# Nanobody replacements against bacteriophage lambda head decoration protein D

The binder covers a largely strand-built surface of bacteriophage lambda head decoration protein D from Marinitoga, where nonpolar side chains lie beside a glutamine and a glutamate. It is a nanobody (VHH) of 119 residues.

Target: MLDRKVSIVPVDVTTAIPKGSIVEYNSTNQSYAKLSAGTPAGILAEDVAASQIPAQAAVIFFGVVYEDELDAGVTVTEDLKAQLRQVGIFLESREQA

Starting design: QVQLVESGGGLVQAGGTLKLSCAASGSIDSILSMAWYRQAPGKQRELVASIYDNGYKPYADSVKGRFTISKDNAENTLYLRMNSLKPEDTAVYYCKAYILRRGRLESYWGQGTQVTVSS

Here is the predicted structure of the unmutated complex.
């Protein structure tokens, strides 16, 4: 059973993007970028430094991701969980009650 | 272990051509992507060109039209053909690869090869 599918993709990084950030796909540029107005497409698996051209970066596209692996700036809502499920990413909590 | 070894650097006059190679060896399941970086003295390392499995090959603006990235998947070797070289291309050139090894994604850097372009 595969735990995660990770691919190396071009990421637009005008400013550094931390590991665990949500990314969206820009079909015009054929690259990914930090989520803003688009639809969640994946989760950065590494910190990515700013680059004049799209940087190569590991992105999680499928599988289980724990909420504590997300960047601290990401707010986990039920809408975000639902959007990530649509692309095959399942957010789970490590903490037990 | 995995090793990336660059070669093909040297001293060349402005307007000249060099072809860099980066051979990957060791315990490798597959190579997911490769790229060339360079670092001039006193400057930050910068991405020069990348090659992706879908054929996308982004180049830094400063090298577009002069440099060509390519790879030989059978030899696990990345290439950079550098035409119309300029003194500002002088740098140590590094190969980077994302490699799948025993089901784990790892990244590796080569040791670098010096390119010196004289005016």
């Amino acid at each position: 059973m595969l735990d995660r599918k990770v691919s190396i993709v071009p990421v637009d990084v005008t400013t550094a993007i931390p590991k665990g950030s949500i990314v969206e796909y820009n079909s015009t540029n054929q690259s990914y970028a930090k989520l803003s107005a688009g639809t969640p497409a994946g989760i950065l698996a590494e910190d990515v430094a700013a680059s004049q051209i799209p940087a190569q970066a590991a992105v999680i596209f499928f599988g289980v991701v724990y909420e504590d692996e997300l960047d601290a700036g990401v707010t986990v809502t039920e809408d975000l969980k639902a959007q990530l499920r649509q692309v095959g990413i399942f957010l789970e909590s490590r903490e037990q009650a | 272990q995995v090793q990336l070894v660059e070669s093909g650097g040297g001293l060349v006059q402005a307007g000249g051509t060099l072809k860099l190679s980066c051979a990957a060896s060791g315990s490798i399941d597959s190579i997911l992507s490769m790229a060339w970086y360079r670092q001039a003295p006193g400057k930050q390392r910068e991405l020069v060109a990348s090659i992706y499995d879908n054929g996308y090959k982004p180049y830094a603006d400063s090298v577009k039209g002069r440099f060509t990235i390519s790879k030989d998947n059978a030899e696990n070797t990345l290439y950079l053909r550098m035409n119309s070289l300029k003194p500002e291309d002088t740098a140590v050139y590094y190969c980077k690869a994302y490699i799948l090894r025993r089901g784990r994604l790892e990244s590796y850097w080569g040791q670098g090869t010096q390119v010196t372009v004289s005016s």

All structures and outcomes here are computed predictions, not measurements. Numbering is sequential along each chain and follows no antibody scheme. Residues belong to the binder unless marked as the target's. Each variant is made from and compared with the baseline, the best design so far.

Variant 1. Glutamine goes in place of Leu32, lysine of Ile51, arginine of Tyr52 and phenylalanine of Tyr56. Leu32 rests on target Ile8, Ile51 grazes target Gln56, Tyr52 covers target Ile8, Val9, Pro10 and Gln56, and Tyr56 meets target Pro10. With these replacements, predicted binding is far weaker than the baseline's. No reliable pose emerges, possibly because polar groups now face a nonpolar patch.

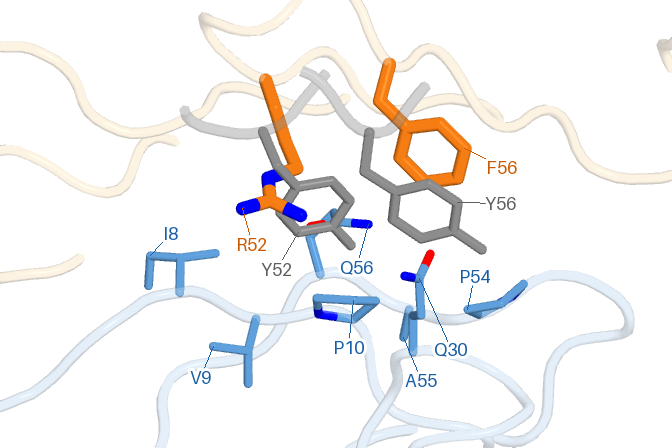
Arginine for Tyr52 and phenylalanine for Tyr56 near target Ile8, Pro10 and Gln56, with old side chains gray, new ones orange and target residues blue. Dashes in these pictures mark polar contacts in a single prediction; the text follows the consensus of the predictions, so the two can differ.

Variant 2. Isoleucine goes in place of Leu32, tyrosine of Ser33, phenylalanine of Tyr56 and tryptophan of Tyr59. Leu32 and Ser33 touch target Ile8, Ser33 hydrogen-bonds to target Gln56, Tyr56 meets target Pro10, and Tyr59 grazes target Ile53. The set is predicted to reduce affinity sharply. Its placement is uncertain, and a ring at position 33 may crowd the interface.

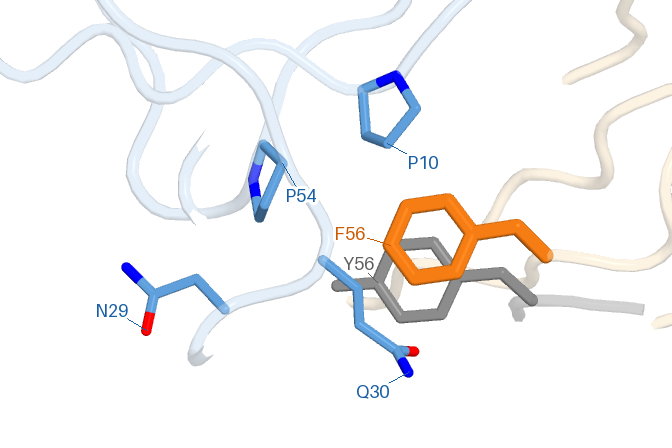
Phenylalanine for Tyr56, overlaid on the earlier pose, with target Pro10, Gln30 and Pro54.

Variant 3. Leucine goes in place of Ala35, arginine of Tyr52, isoleucine of Tyr59 and phenylalanine of Tyr98. Ala35 and Tyr59 graze target Gln56 and Ile53 respectively, Tyr52 covers target Ile8 through Pro10, and Tyr98 hydrogen-bonds to the target's Glu46 and Gln56 backbone. Our model suggests that the combination greatly hinders recognition. It has no dependable pose, and losing Tyr98's hydroxyl could contribute.

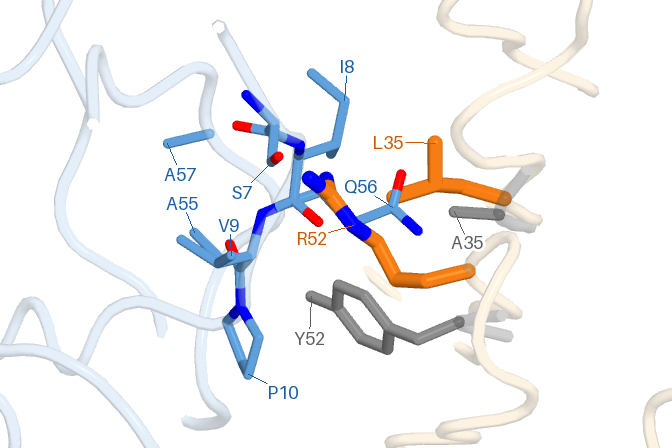
Arginine for Tyr52 and leucine for Ala35, overlaid on the earlier pose, with target Ile8, Pro10 and Gln56.

Variant 4. Asparagine goes in place of Ala35, leucine of both Ile51 and Tyr56, and phenylalanine of Tyr98. The first two old residues brush target Gln56, Tyr56 meets target Pro10, and Tyr98 hydrogen-bonds to target Glu46 and Gln56. These replacements badly hurt predicted binding. The complex is too uncertain to single out a cause.

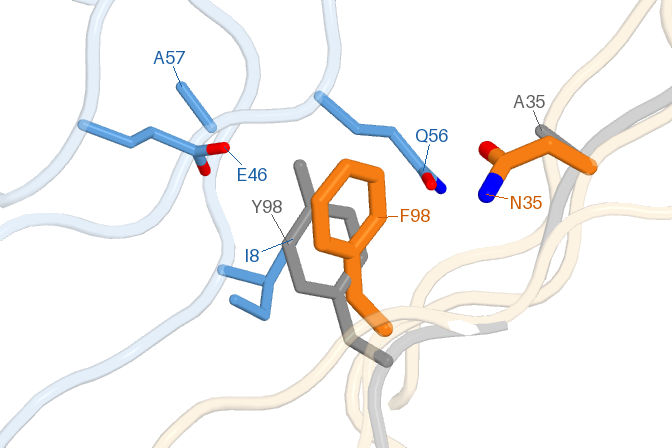
Phenylalanine for Tyr98 and asparagine for Ala35, overlaid on the earlier pose, with target Ile8, Glu46 and Gln56.

Variant 5. Glutamate goes in place of Asp53, phenylalanine of Pro58, serine of Arg101 and arginine of Glu106. Pro58 grazes target Ile53, and the others make no steady contact. This mutant is expected to bind more avidly, and it becomes the baseline. Phe58 lies against target Pro10 and Pro54, while the other new residues still lack steady contacts. Tyr56 moves from target Pro10 to Gln30, and at target Gln56, Ser33 gains packing as Met34 and Ser50 lose contacts. Aromatic rings stack well on prolines, suggesting a reason, although no replacement is isolated here.

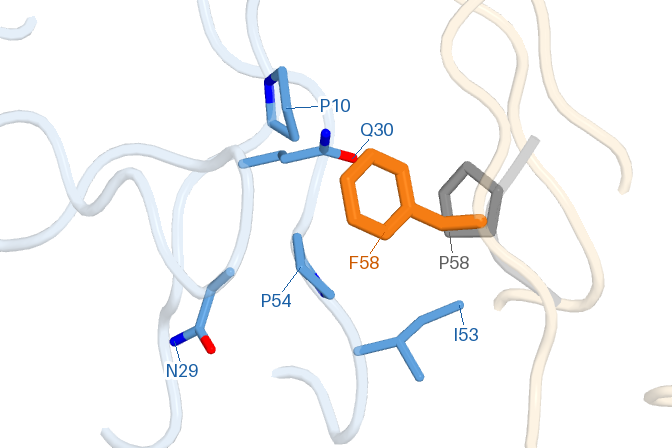
Phenylalanine for Pro58, with target Pro10, Ile53 and Pro54.

Variant 6. Histidine goes in place of Ala35, lysine of Tyr52, tryptophan of Tyr59 and phenylalanine of Leu105. Ala35 and Tyr52 press on target Gln56, Tyr52 and Leu105 meet target Ile8, and Tyr59 grazes target Ile53. With these replacements, modelled binding is far weaker. No trustworthy pose results, perhaps because of added bulk and the lost Tyr52 ring.

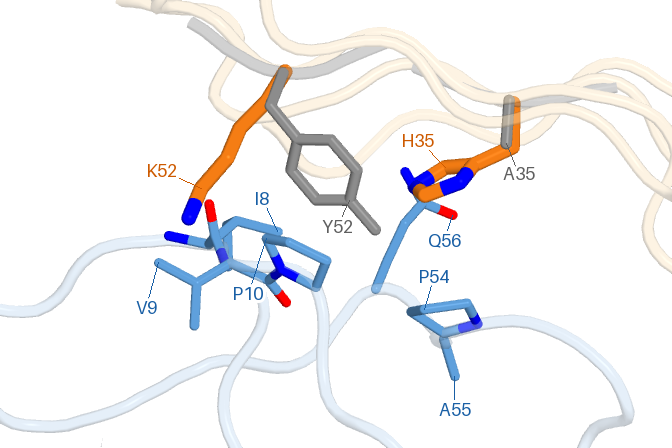
Lysine for Tyr52 and histidine for Ala35, overlaid on the earlier pose, with target Ile8, Pro10 and Gln56.

Variant 7. Isoleucine goes in place of Lys57, a CDR2 residue with no steady target contact. The replacement is predicted to reduce affinity greatly. The binder can no longer be placed reliably, which the contacts do not explain.

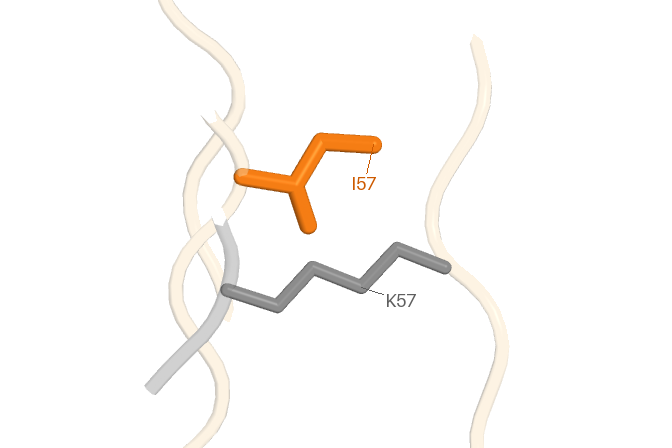
Isoleucine for Lys57, with no target residue close enough to draw.

Variant 8. Arginine goes in place of Tyr98 in CDR3, which lies against target Ile8, Glu46 and Gln56 and hydrogen-bonds to that glutamate. Our model suggests that this severely hinders recognition. No dependable pose remains. Arginine could in principle pair with glutamate, but the site seems to need tyrosine's flat ring and hydroxyl more than a charge.

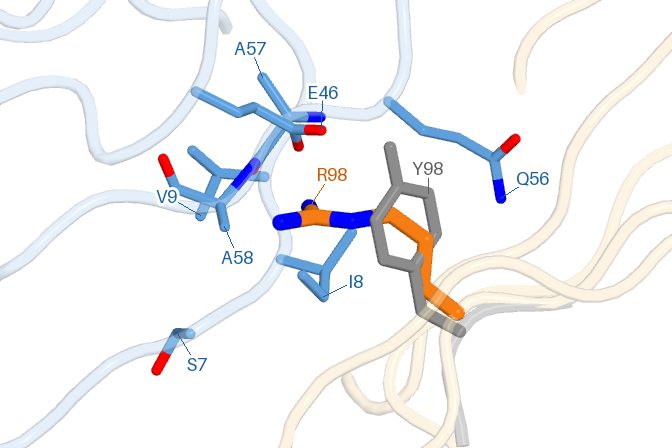
Arginine for Tyr98, overlaid on the earlier pose, with target Ile8, Glu46 and Gln56.

Variant 9. Asparagine goes in place of both Ser33 and Tyr59, threonine of Phe58 and phenylalanine of Leu105. Ser33 hydrogen-bonds to target Gln56, Tyr59 grazes target Ile53, Phe58 covers target Pro10 and Pro54, and Leu105 meets target Ile8. The set badly hurts predicted binding. Its placement is unresolved, plausibly because several packing surfaces change together.

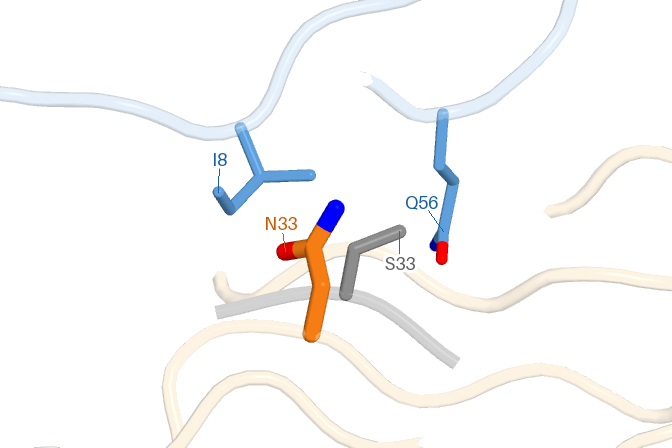
Asparagine for Ser33, with target Ile8 and Gln56.

Variant 10. Leucine goes in place of Tyr56 in CDR2, which rests on target Gln30. This mutant is expected to bind more avidly, and it becomes the baseline. Leu56 keeps that contact, and Ser33 gains a backbone hydrogen bond to target Gln56. The smaller side chain may let the loops settle better, at least in this background, since variant 4 also carries it.

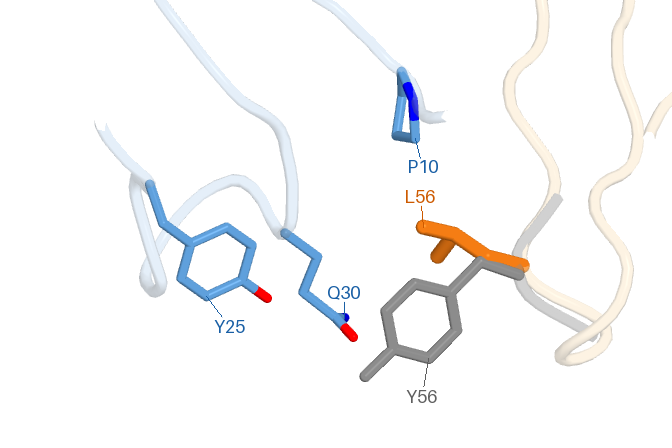
Leucine for Tyr56, with target Pro10, Tyr25 and Gln30.

Variant 11. Arginine goes in place of Leu105 in CDR3, which leans on target Ile8. With arginine there, predicted binding is far weaker. The binder adopts a different pose, where Arg105 only brushes target Glu78. A charged group probably suits the nonpolar isoleucine poorly.

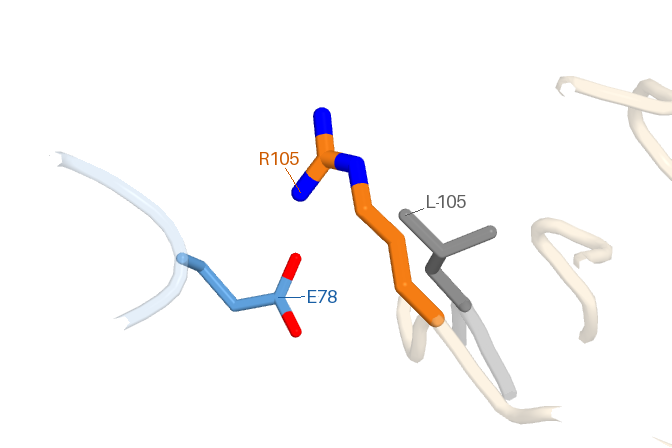
Arginine for Leu105, with target Glu78 and the old binder overlaid on the new pose.

Variant 12. Glycine goes in place of Lys96 in CDR3, which lightly touches target Gln56. The replacement is predicted to reduce affinity sharply. Gly96 makes no steady contact, Ser33 leaves target Ile8, and both Ser33 and Tyr52 lose backbone-mediated hydrogen bonds to target Gln56. Lysine may support the neighboring loops in a way that flexible glycine cannot.

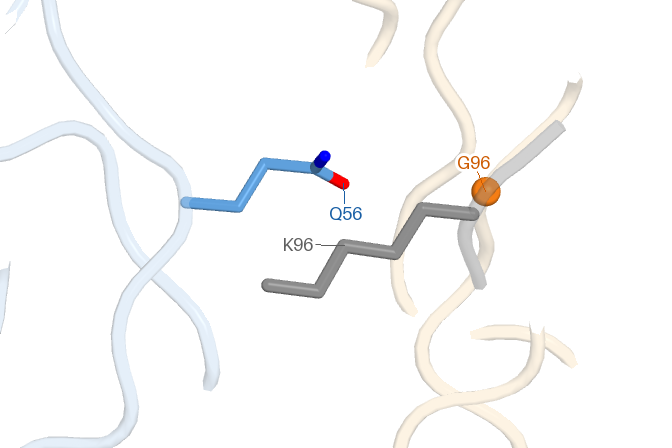
Glycine for Lys96, with target Gln56.

Variant 13. Threonine goes in place of Ser50 in CDR2, which grazes target Pro54. Our model suggests that recognition is about the same, and the baseline keeps serine. Thr50 brushes target Pro54 and Gln56, so the extra methyl group apparently fits without adding useful packing.

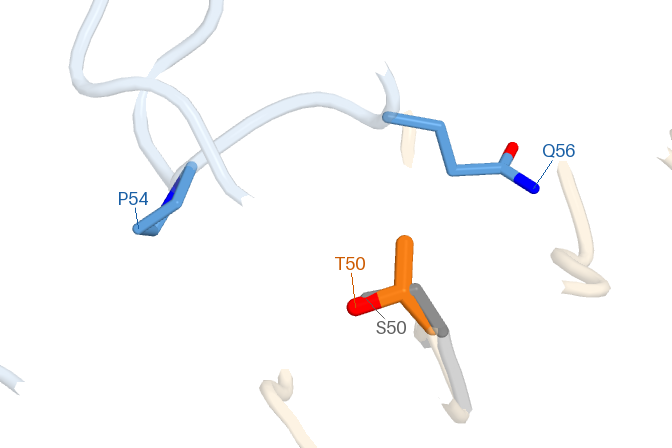
Threonine for Ser50, with target Pro54 and Gln56.

Variant 14. Glycine goes in place of Leu56, asparagine of Tyr59, aspartate of Tyr98 and serine of Leu105. Leu56 meets target Gln30, Tyr59 grazes target Ile53, Tyr98 hydrogen-bonds to target Glu46, and Tyr98 and Leu105 cover target Ile8. These replacements severely hurt predicted binding. No reliable pose emerges; nonpolar surface is lost, and aspartate might repel target Glu46.

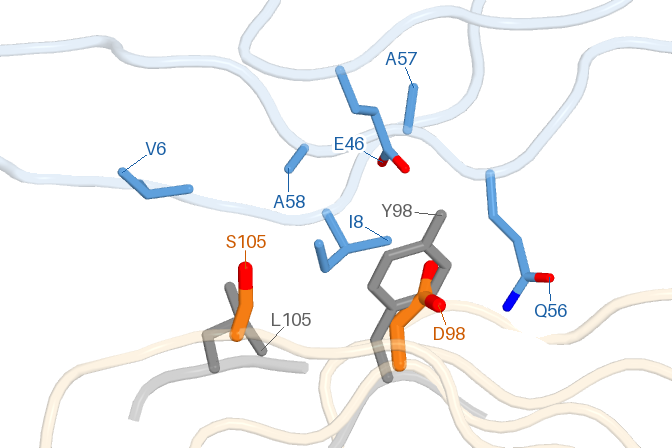
Aspartate for Tyr98 and serine for Leu105, overlaid on the earlier pose, with target Val6, Ile8 and Glu46.

Variant 15. Lysine goes in place of Ser33, phenylalanine of Tyr52, leucine of Phe58 and threonine of Tyr98. Ser33 and Tyr52 hydrogen-bond to target Gln56 and Tyr98 to target Glu46, while Phe58 covers target Pro10 and Pro54. This mutant is expected to bind far less avidly. Its position is uncertain, perhaps because those hydrogen-bonding groups are removed together.

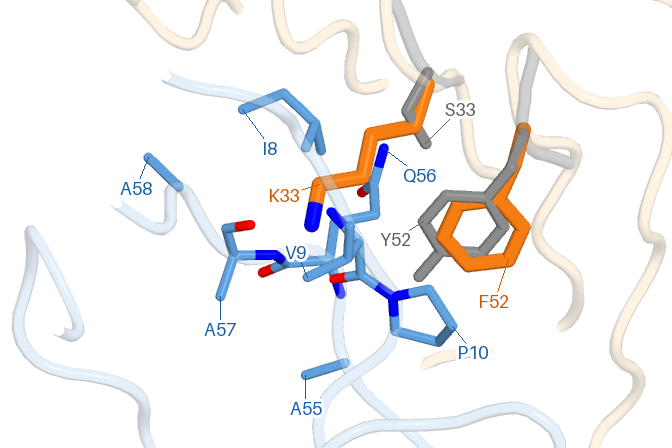
Phenylalanine for Tyr52 and lysine for Ser33, overlaid on the earlier pose, with target Ile8, Pro10 and Gln56.

Variant 16. Serine goes in place of Tyr52 in CDR2, which spans target Ile8, Val9, Pro10 and Gln56 and hydrogen-bonds to that glutamine's backbone. With serine there, computed binding is far weaker. Ser52 hydrogen-bonds to target Gln56, but the pose shifts, and Ser33 loses its hydrogen bonds to that residue and its packing against target Ile8. A hydroxyl alone seems unable to stand in for the broad ring.

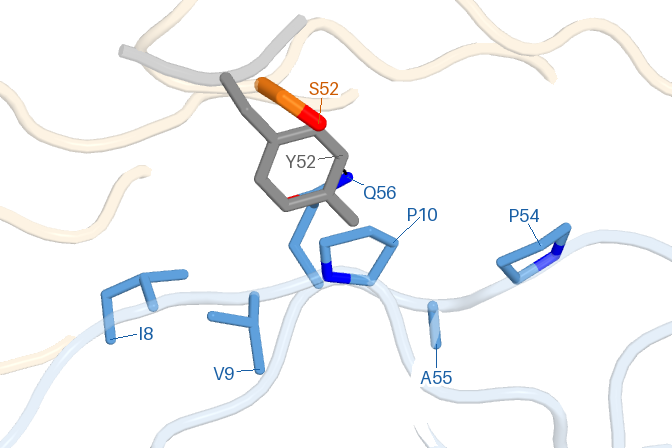
Serine for Tyr52, with target Ile8, Val9, Pro10 and Gln56.

Variant 17. Serine goes in place of Ala35, aspartate of Tyr52, and arginine of both Leu56 and Leu105. Ala35 grazes target Gln56, Tyr52 and Leu105 cover target Ile8, and Leu56 meets target Gln30. The set is predicted to reduce affinity greatly. There is no dependable pose, likely because charges replace side chains used for packing.

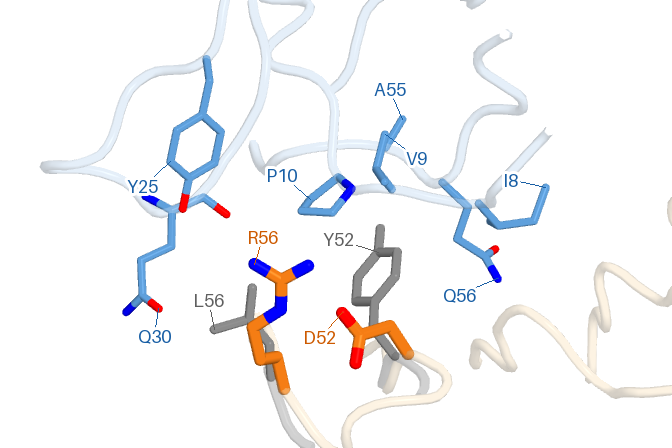
Aspartate for Tyr52 and arginine for Leu56, overlaid on the earlier pose, with target Ile8, Pro10 and Gln30.

Variant 18. Alanine goes in place of Phe58 in CDR2, which covers target Pro10 and Pro54. Our model suggests that this hinders recognition. Ala58 only brushes target Ile53, and Tyr52 leaves target Ile8. Contacts with target Gln56 shift partly from Ser33 to Met34, Ser50 and Ile51. The ring therefore appears both to cover the prolines and to position the binder.

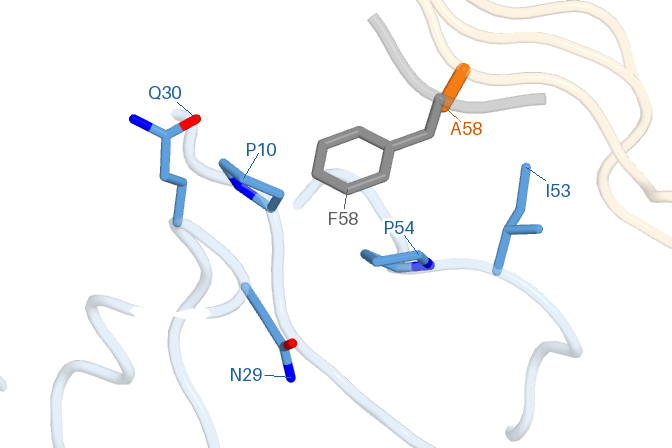
Alanine for Phe58, with target Pro10, Ile53 and Pro54.

Variant 19. Aspartate goes in place of Glu53, tyrosine of Leu56, proline of Phe58 and arginine of Ser101. Leu56 meets target Gln30, Phe58 covers target Pro10 and Pro54, and the others lack steady contacts. The set badly hurts predicted binding. Tyr56 returns to target Pro10, Pro58 grazes target Ile53, and other contacts rearrange as in variant 18. Only Arg106 now differs from the start, so it seems insufficient by itself to explain the earlier gains.

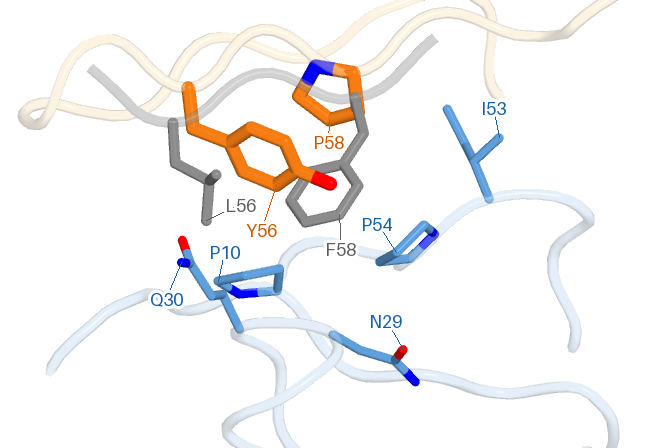
Proline for Phe58 and tyrosine for Leu56, with target Pro10, Gln30, Ile53 and Pro54.

The best design is variant 10, which carries Glu53, Leu56, Phe58, Ser101 and Arg106. It is predicted to bind far better than the starting design, and its interface is modelled with confidence.

Final design: QVQLVESGGGLVQAGGTLKLSCAASGSIDSILSMAWYRQAPGKQRELVASIYENGLKFYADSVKGRFTISKDNAENTLYLRMNSLKPEDTAVYYCKAYILSRGRLRSYWGQGTQVTVSS

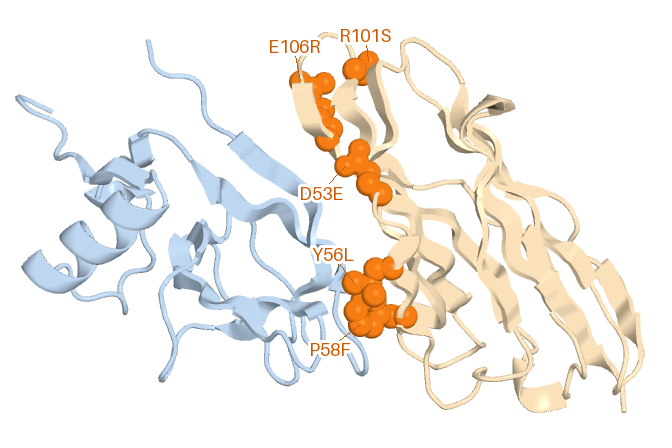
The whole final complex, with the target pale blue, the binder pale orange and side chains that differ from the start as orange spheres.

The predictions favor nonpolar cover for target Ile8, Pro10 and Pro54, combined with hydrogen bonds to target Gln56 and Glu46. Tyrosines at binder positions 52 and 98 supply both packing and hydrogen bonding, and a small serine at 33 fits against target Gln56. Phenylalanine is favored at 58 beside the prolines, and leucine over tyrosine at 56 beside target Gln30. Leucines at 32 and 105 cover target Ile8, while the untested framework Leu47 rests on target Ile53. Position 50 accepts serine or threonine.

The predictions disfavor small side chains at 52 or 58, arginine at 98 or 105, and changing several core contacts at once. They also favor keeping Lys57 and Lys96, even though these make little or no contact with the target.